# Designing a nanobody against a YdhG-like domain

The site considered here posed a problem of mixed chemistry. A loop tryptophan and several hydrophobic strand residues lay close to a number of lysines and arginines. A binder had to cover the nonpolar surface while accommodating those charges, and any polar group it buried needed a partner to replace the water it gave up.

The target was a YdhG-like domain-containing protein from Bacteroidota, possibly a single domain of the full protein: MKPAEAYILSKPEPFKSVLLELQVLIAHTAPEAELLYKWNLPFYYLNGKMFCFLNFRKRFVDLSFVYGTDLNDPEGHLVAGEGRKRLRSLRYKGVEDIDAEVIIYFLEQLRKICRG

The starting binder was a nanobody of 123 residues: QVQLQESGGGLVQAGGSLRLTCALSERTDGIDYLGWFRQPPGKEREFVASLSWSGSETHYTDSVKGRFTISRDNAENTLYLQMNSLKTEDTAVYYCAALNLDVGRGGGPKVYWGQGTQVTVSS

Folding the sequences together gives this model.
């Protein structure tokens, strides 16, 4: 079992199901991305550039975007959390909070940033 | 850039405790996580623990959960690793590290490393 998969599978529900669904969405939207396990977290890379990572927080899951301040977010979905300078996150307490279209919208922007 | 200096390593019997200290320089702009890594004899450096800059999140590798505690004193600009119930497999050179995820170009996170401090746990 790969370390990043073990991380996800070790988390309690509902957060395990959230992490699994996010992993599926990232894999479908950015199939060329490489998933690495670093700093005890699953990180996604494109062309040697880290662009997002998954982070289980006790009461929610963060999908965090490394180039967060470069993302177009007209509806205000992203949160800075803990005074982040550039990181921005989508936060989920359960699978019912996941909006695939919002996630895809941000992931496509990140793919363009990391290709260029 | 931030500079990191570890201290507090040494020889300890299994079951004992040590506290590692990492002094941070005043140039801490852009740091997202502080962490401890270790390099056991003949092995690659491995993650031990991390703490977000704000102090609100901690992460631990499974083998140290419940035994090690990462913490920071903002007034002293110092990171700690409290290591309890030490085992012989905890023997390693321990490194303090700082992670900057706030990169705009360059293709990945920037990690700043200390020089390391030896921890030896005898049976």

All structures and binding outcomes described here were predicted by computation, and none was measured. Residues are numbered sequentially along each chain, without an antibody numbering scheme.

In the starting model, the binder's Y33, F37, F47, S50, A97, L99 and V111 surrounded target W39. Binder L101 lay against target F43, F53 and L87, while binder D29, D32 and E57 formed salt bridges with target K85, R84 and R57, respectively. A script chose the mutations. Each variant was built on, and compared with, the best design so far, called the reference.

## 1. G107->V

G107->V, in CDR3, was predicted to be tolerated. The glycine had no stable contact, whereas the valine's backbone hydrogen-bonded to target Y67. Binder V103 and R105 also settled against target Y67 and I113, but binder D32 lost its salt bridge to target R84. Gains and loss may have cancelled, and the starting design remained the reference.

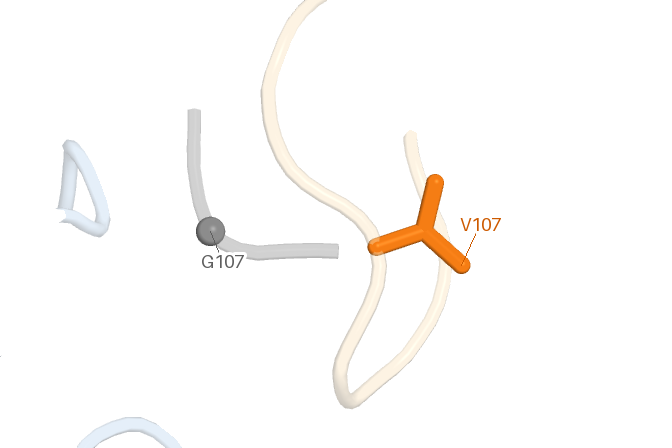
G107->V with the old binder laid onto the new pose and no target residue near enough to draw; in the close-ups, old side chains are gray, new ones orange and target residues blue. In every panel, a dashed line is a polar contact in that particular model; the discussion ignores those that don't recur across predictions.

## 2. S54->P

The CDR2 mutation S54->P was predicted to be damaging. The serine had rested against target E82, and with proline the complex could not be modelled reliably. Proline restricts the backbone and lacks an amide hydrogen, so it may have distorted the loop. It was not kept.

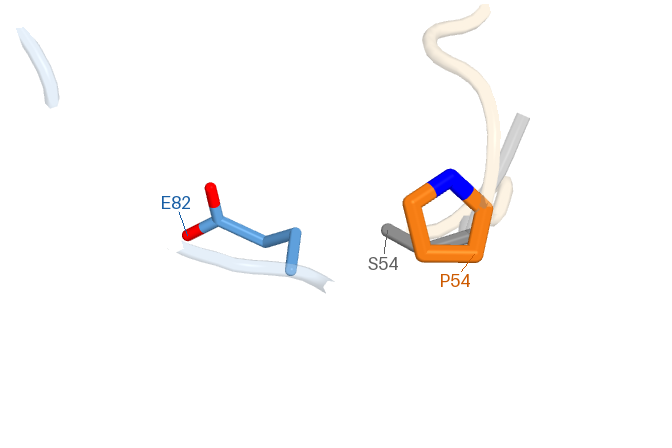
S54->P shown with target E82.

## 3. Y33->W/G107->Y

Combining Y33->W in CDR1 with G107->Y in CDR3 was predicted to be damaging. Binder Y33 had packed against target W39 and hydrogen-bonded to target N55, while G107 had no lasting contact. The variant gave no trustworthy binding geometry and was dropped. Either enlarged side chain could have been responsible.

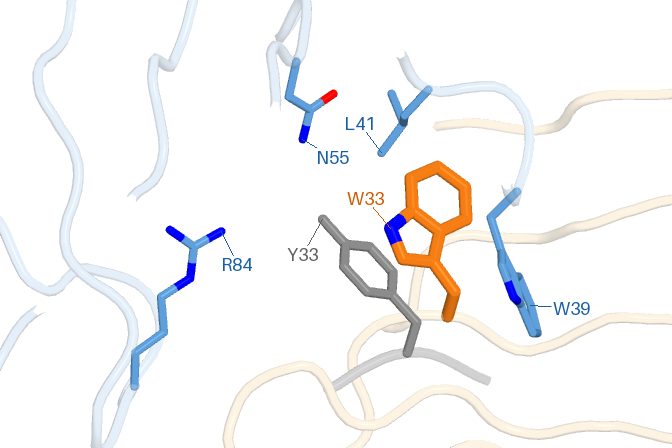
Y33->W shown with target W39, L41, N55 and R84.

## 4. Y33->W/S54->G

For Y33->W/S54->G, the predicted effect was damaging. Binder W33 still touched target W39 but lacked the tyrosine's hydrogen bond to target N55, and binder G54 no longer held on to target E82. Tryptophan offers aromatic surface without tyrosine's hydroxyl, which may matter beside an asparagine. However, neither mutation was tested alone, and both were discarded.

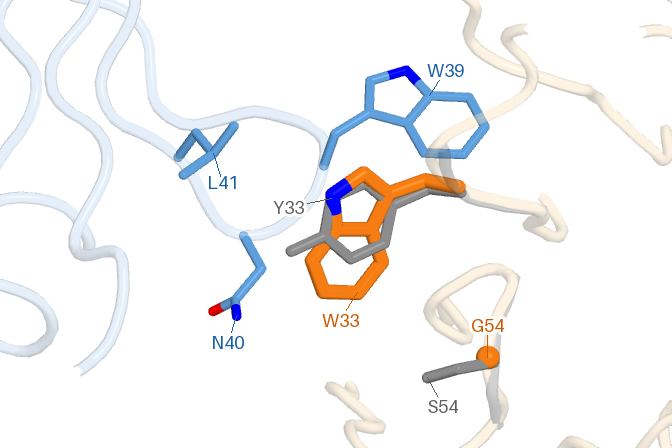
Y33->W/S54->G with the old binder laid onto the new pose, showing target W39, N40 and L41.

## 5. E57->Y

E57->Y, in CDR2, was predicted to be damaging. The binder's glutamate had hydrogen-bonded to target N55 and formed a salt bridge with target R57. With tyrosine, no dependable complex emerged. Replacing a carboxylate with a bulky neutral ring probably left the arginine without a suitable partner, so the reference stood.

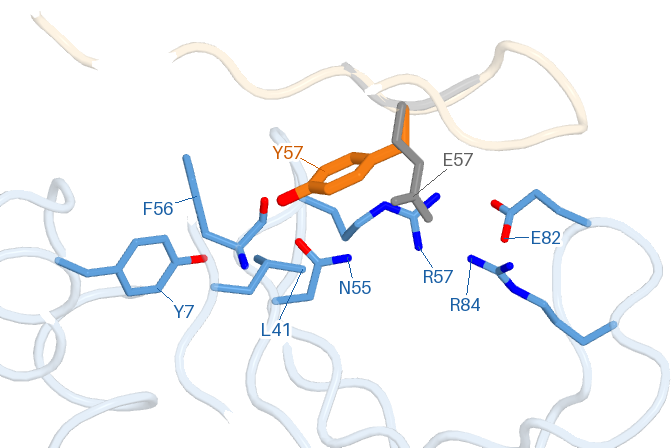
E57->Y laid onto the earlier design's pose, with target residues including N55, R57, E82 and R84.

## 6. V111->E

The CDR3 mutation V111->E was predicted to be strongly advantageous. Valine had simply packed against target W39, whereas glutamate hydrogen-bonded to it. The indole NH of tryptophan is a donor, and giving it an acceptor plausibly anchored the ring within its hydrophobic surroundings. Binder V103 and R105 also gained contact with target Y67 and D70, although binder D32 lost its salt bridge to target R84. This variant became the reference.

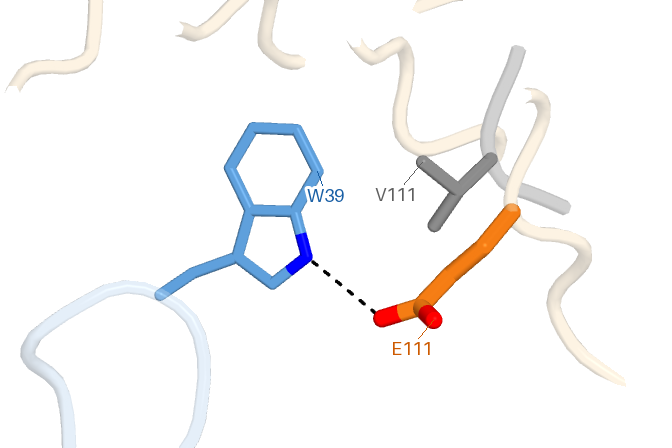
V111->E shown with target W39.

## 7. D32->E

Lengthening a CDR1 acid through D32->E was predicted to be neutral. The aspartate only grazed target L87, while the glutamate packed against it and reached target R84 in a salt bridge. Binder D29 also paired with target K85, and binder Y33 met target F53. In exchange, binder D102 lost its packing against target K85, and binder R105 its backbone hydrogen bond to target D70. The contacts seem to have been redistributed without net gain, and D32 was retained.

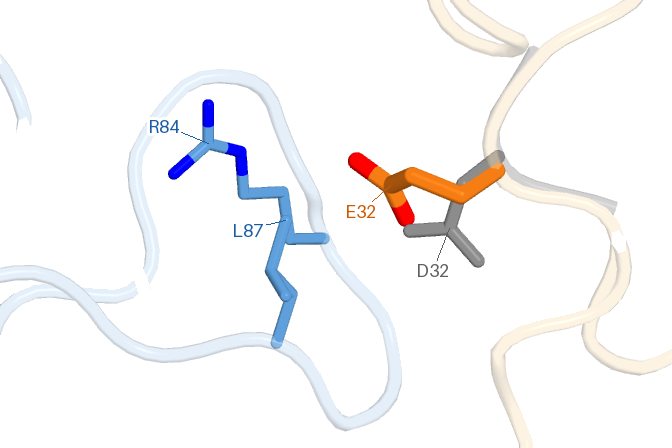
D32->E shown with target R84 and L87.

## 8. G104->W

G104->W, in CDR3, was predicted to be damaging. The glycine lay lightly against target Y67, D70 and R86. Despite its size, tryptophan merely brushed R86, and neighbouring binder R105 lost its backbone hydrogen bond to target D70. The ring apparently found no pocket and may have disturbed the loop, so the glycine stayed.

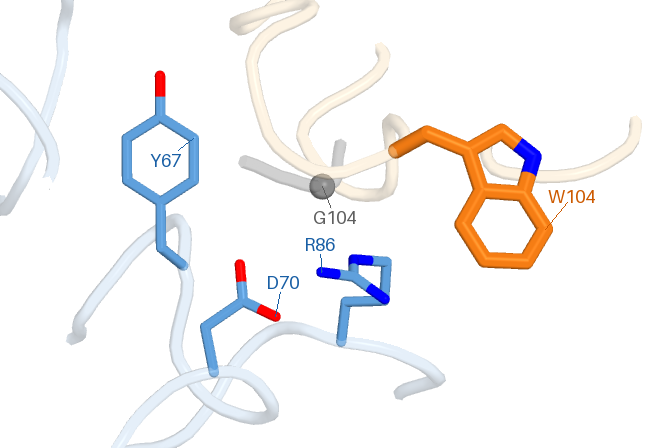
G104->W shown with target Y67, D70 and R86.

## 9. S50->T

The conservative CDR2 mutation S50->T was predicted to be severely damaging and was rejected. Both residues packed against target W39, and binder L101 even gained contact with target M50, so the contacts did not explain the result. One possibility is that threonine's extra methyl group crowded the space around the tryptophan.

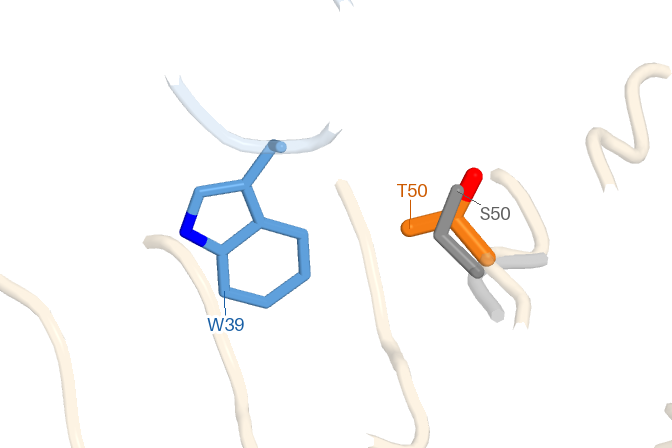
S50->T shown with target W39.

## 10. G30->R/G35->D

The CDR1 pair G30->R/G35->D was predicted to be highly damaging. Binder G30 had been in slight contact with target K85, and binder G35 with target W39. The variant could not be placed on the target with confidence. Arginine may have been repelled by the lysine, or aspartate may have brought a charge into cramped, nonpolar surroundings. The two effects could not be separated, and neither mutation was kept.

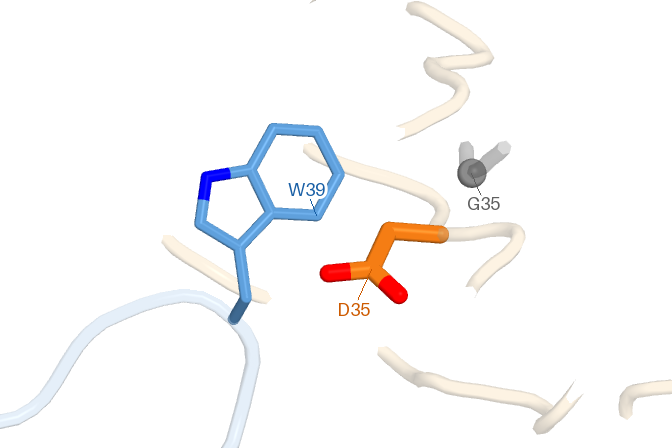
G35->D shown with target W39.

## 11. G108->D/K110->Y

In CDR3, G108->D/K110->Y was predicted to be advantageous. Binder G108 had only skimmed target Y67, whereas the aspartate formed a salt bridge with target K49. Position 110 had no persistent contact before or after, and binder R105 lost its packing against target D70. The new ion pair is an attractive explanation, but removing a lysine could also have helped near a basic surface, so the credit belongs to the pair. Both mutations joined E111 in the reference.

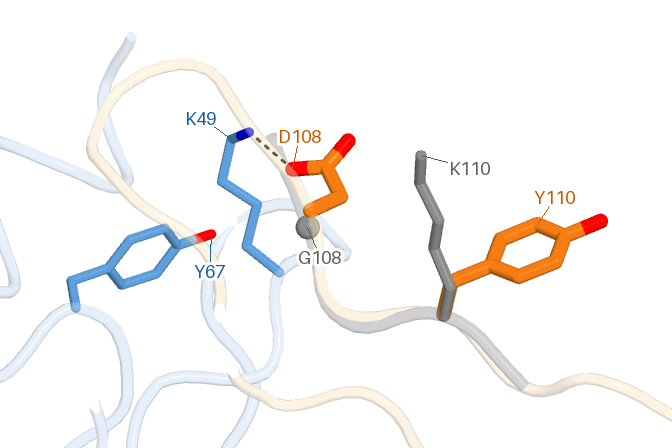
G108->D/K110->Y shown with target K49 and Y67.

## 12. E57->D/A97->V

The predictions indicated that E57->D in CDR2 with A97->V in CDR3 would be tolerated. The shorter acid preserved the hydrogen bond to target N55 and the salt bridge to target R57. Valine packed against target W39 as alanine had, and the backbone of binder Y60 gained a hydrogen bond to target N40. Keeping the chemical character of both positions probably preserved the interface, but with no clear gain the reference was unchanged.

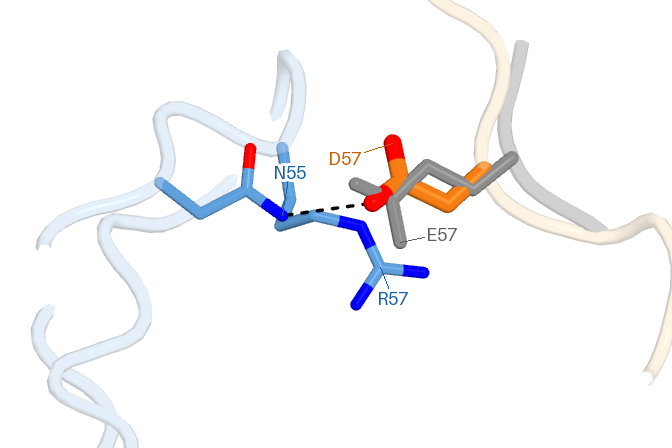
E57->D shown with target N55 and R57.

## 13. N100->R

N100->R, in CDR3, was predicted to be advantageous. Neither side chain made a steady contact with the target, so any benefit was presumably indirect, perhaps through the arrangement of the loops. Binder D29 and D32 gained salt bridges to target R86 and R84, respectively, and binder Y33 packed against target L41, while binder D102 gave up a salt bridge to target R86. R100 was carried forward in the new reference.

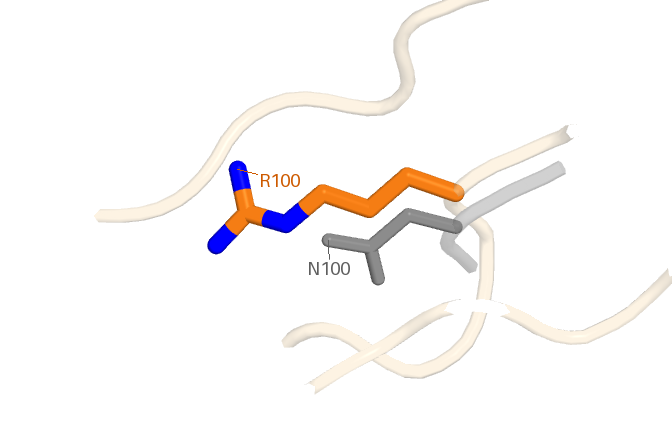
N100->R, with no target residue near enough to draw.

## 14. L99->E

The predicted effect of L99->E, in CDR3, was severely damaging. Leucine had packed against target W39 and M50, and the glutamate variant yielded no credible pose. An acid here probably removed hydrophobic packing and buried an unpaired charge. The contrast with binder E111 suggests that a carboxylate near W39 needs the right position to accept a hydrogen bond. L99 was retained.

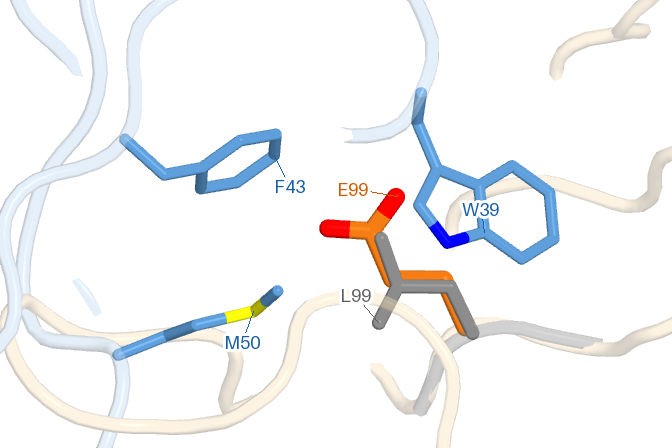
L99->E laid onto the earlier design's pose, with target W39, F43 and M50.

## 15. E57->H

E57->H was predicted to be very damaging. In this reference, the CDR2 glutamate hydrogen-bonded to target N55 and formed salt bridges with target R57 and R84. Histidine packed against and hydrogen-bonded to target R57 but lost the other interactions. Binder Y33 also lost a hydrogen bond to target R84, and binder S56 its contact with target E82. Together with the tyrosine and aspartate variants, this suggested a need for negative charge, and E57 stayed.

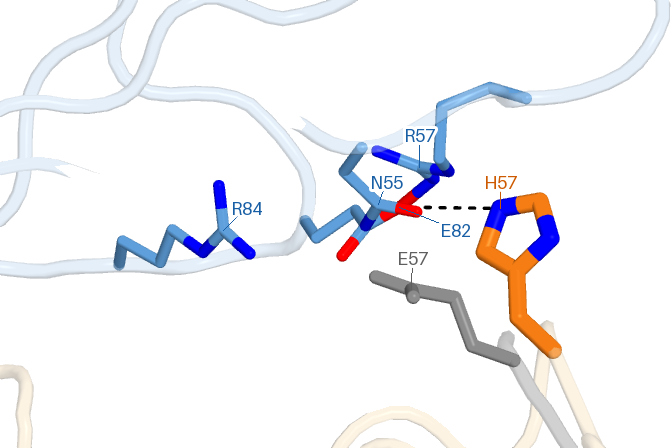
E57->H shown with target N55, R57, E82 and R84.

## 16. V103->I

V103->I, in CDR3, was predicted to be tolerated. Like valine, isoleucine packed against target Y67 and shared a backbone-to-backbone hydrogen bond with it. It also reached target V66, without an evident benefit. Either branched hydrophobic side chain seemed adequate, and the reference kept valine.

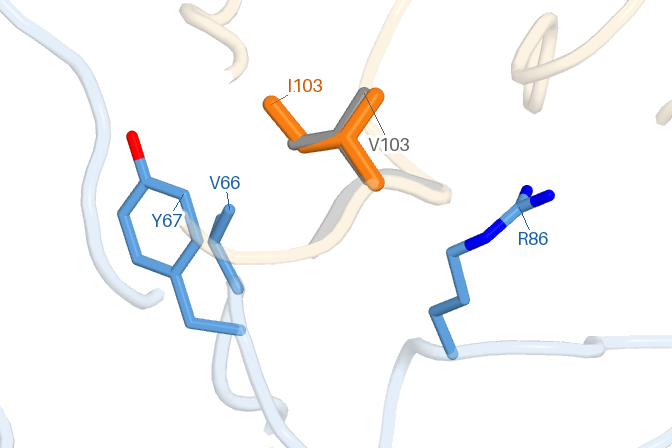
V103->I shown with target V66, Y67 and R86.

## 17. V103->G

Removing that side chain through V103->G was predicted to be highly damaging. Glycine kept neither the packing nor the backbone hydrogen bond with target Y67. Farther away, binder D32 lost its salt bridge to target R84, and binder Y33 lost its contacts with target L41 and R84. Since isoleucine was tolerated, a branched side chain probably helped hold the backbone in place for pairing. The mutation was rejected.

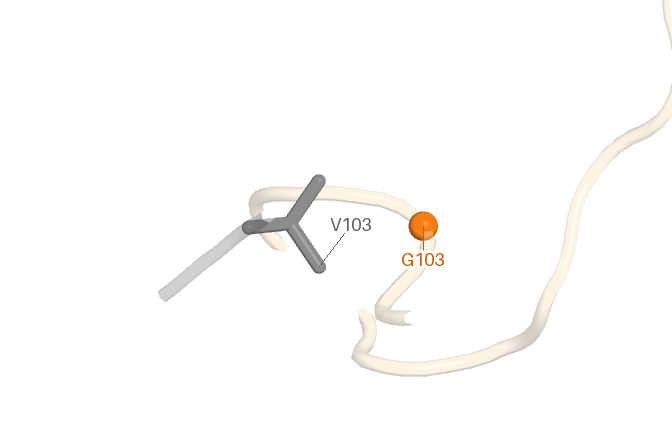
V103->G with the old binder laid onto the new pose and no target residue near enough to draw.

## The resulting design

The best design was variant 13, carrying N100->R/G108->D/K110->Y/V111->E. It was predicted to be far better than the start, with a confidently modelled interface.

Its sequence was: QVQLQESGGGLVQAGGSLRLTCALSERTDGIDYLGWFRQPPGKEREFVASLSWSGSETHYTDSVKGRFTISRDNAENTLYLQMNSLKTEDTAVYYCAALRLDVGRGGDPYEYWGQGTQVTVSS

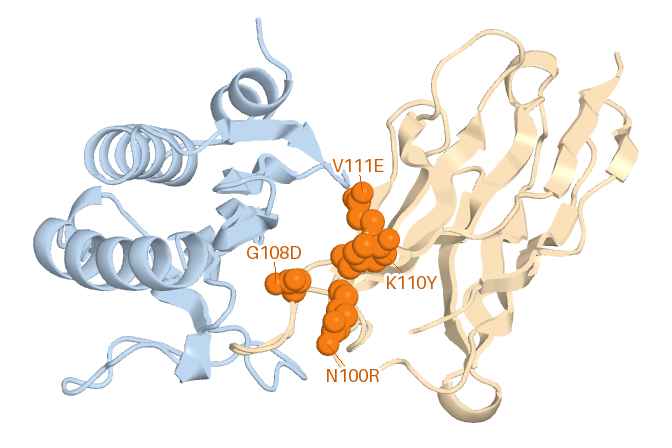
The whole final complex, with the target pale blue, the binder pale orange and the side chains that differ from the start as orange spheres.

## What this target wants from a binder

The predictions favored enclosing target W39 with binder Y33, F37, F47, S50, A97 and L99, while offering it a hydrogen-bond acceptor at binder position 111. Hydrophobic side chains at binder 99 and 101 covered the neighbouring patch of target F43, M50 and F53. A branched hydrophobic residue at binder 103 supported backbone pairing with target Y67.

Around this core, the models favored acids facing the target's basic residues. Binder 57 appeared to need a carboxylate for target N55 and R57. Binder D29, D32 and D102 engaged the target's R84 to R86 loop, and binder D108, introduced together with Y110, paired with target K49. Arginine was favored at binder 100 despite having no steady target contact.

The predictions disfavored an acid at binder 99, neutral rings at 57, threonine at 50, proline at 54, glycine at 103 and tryptophan at 104. They also argued for caution with Y33->W and with charges at 30 and 35, although these were tested only in pairs. Extra contacts alone did not ensure a better prediction.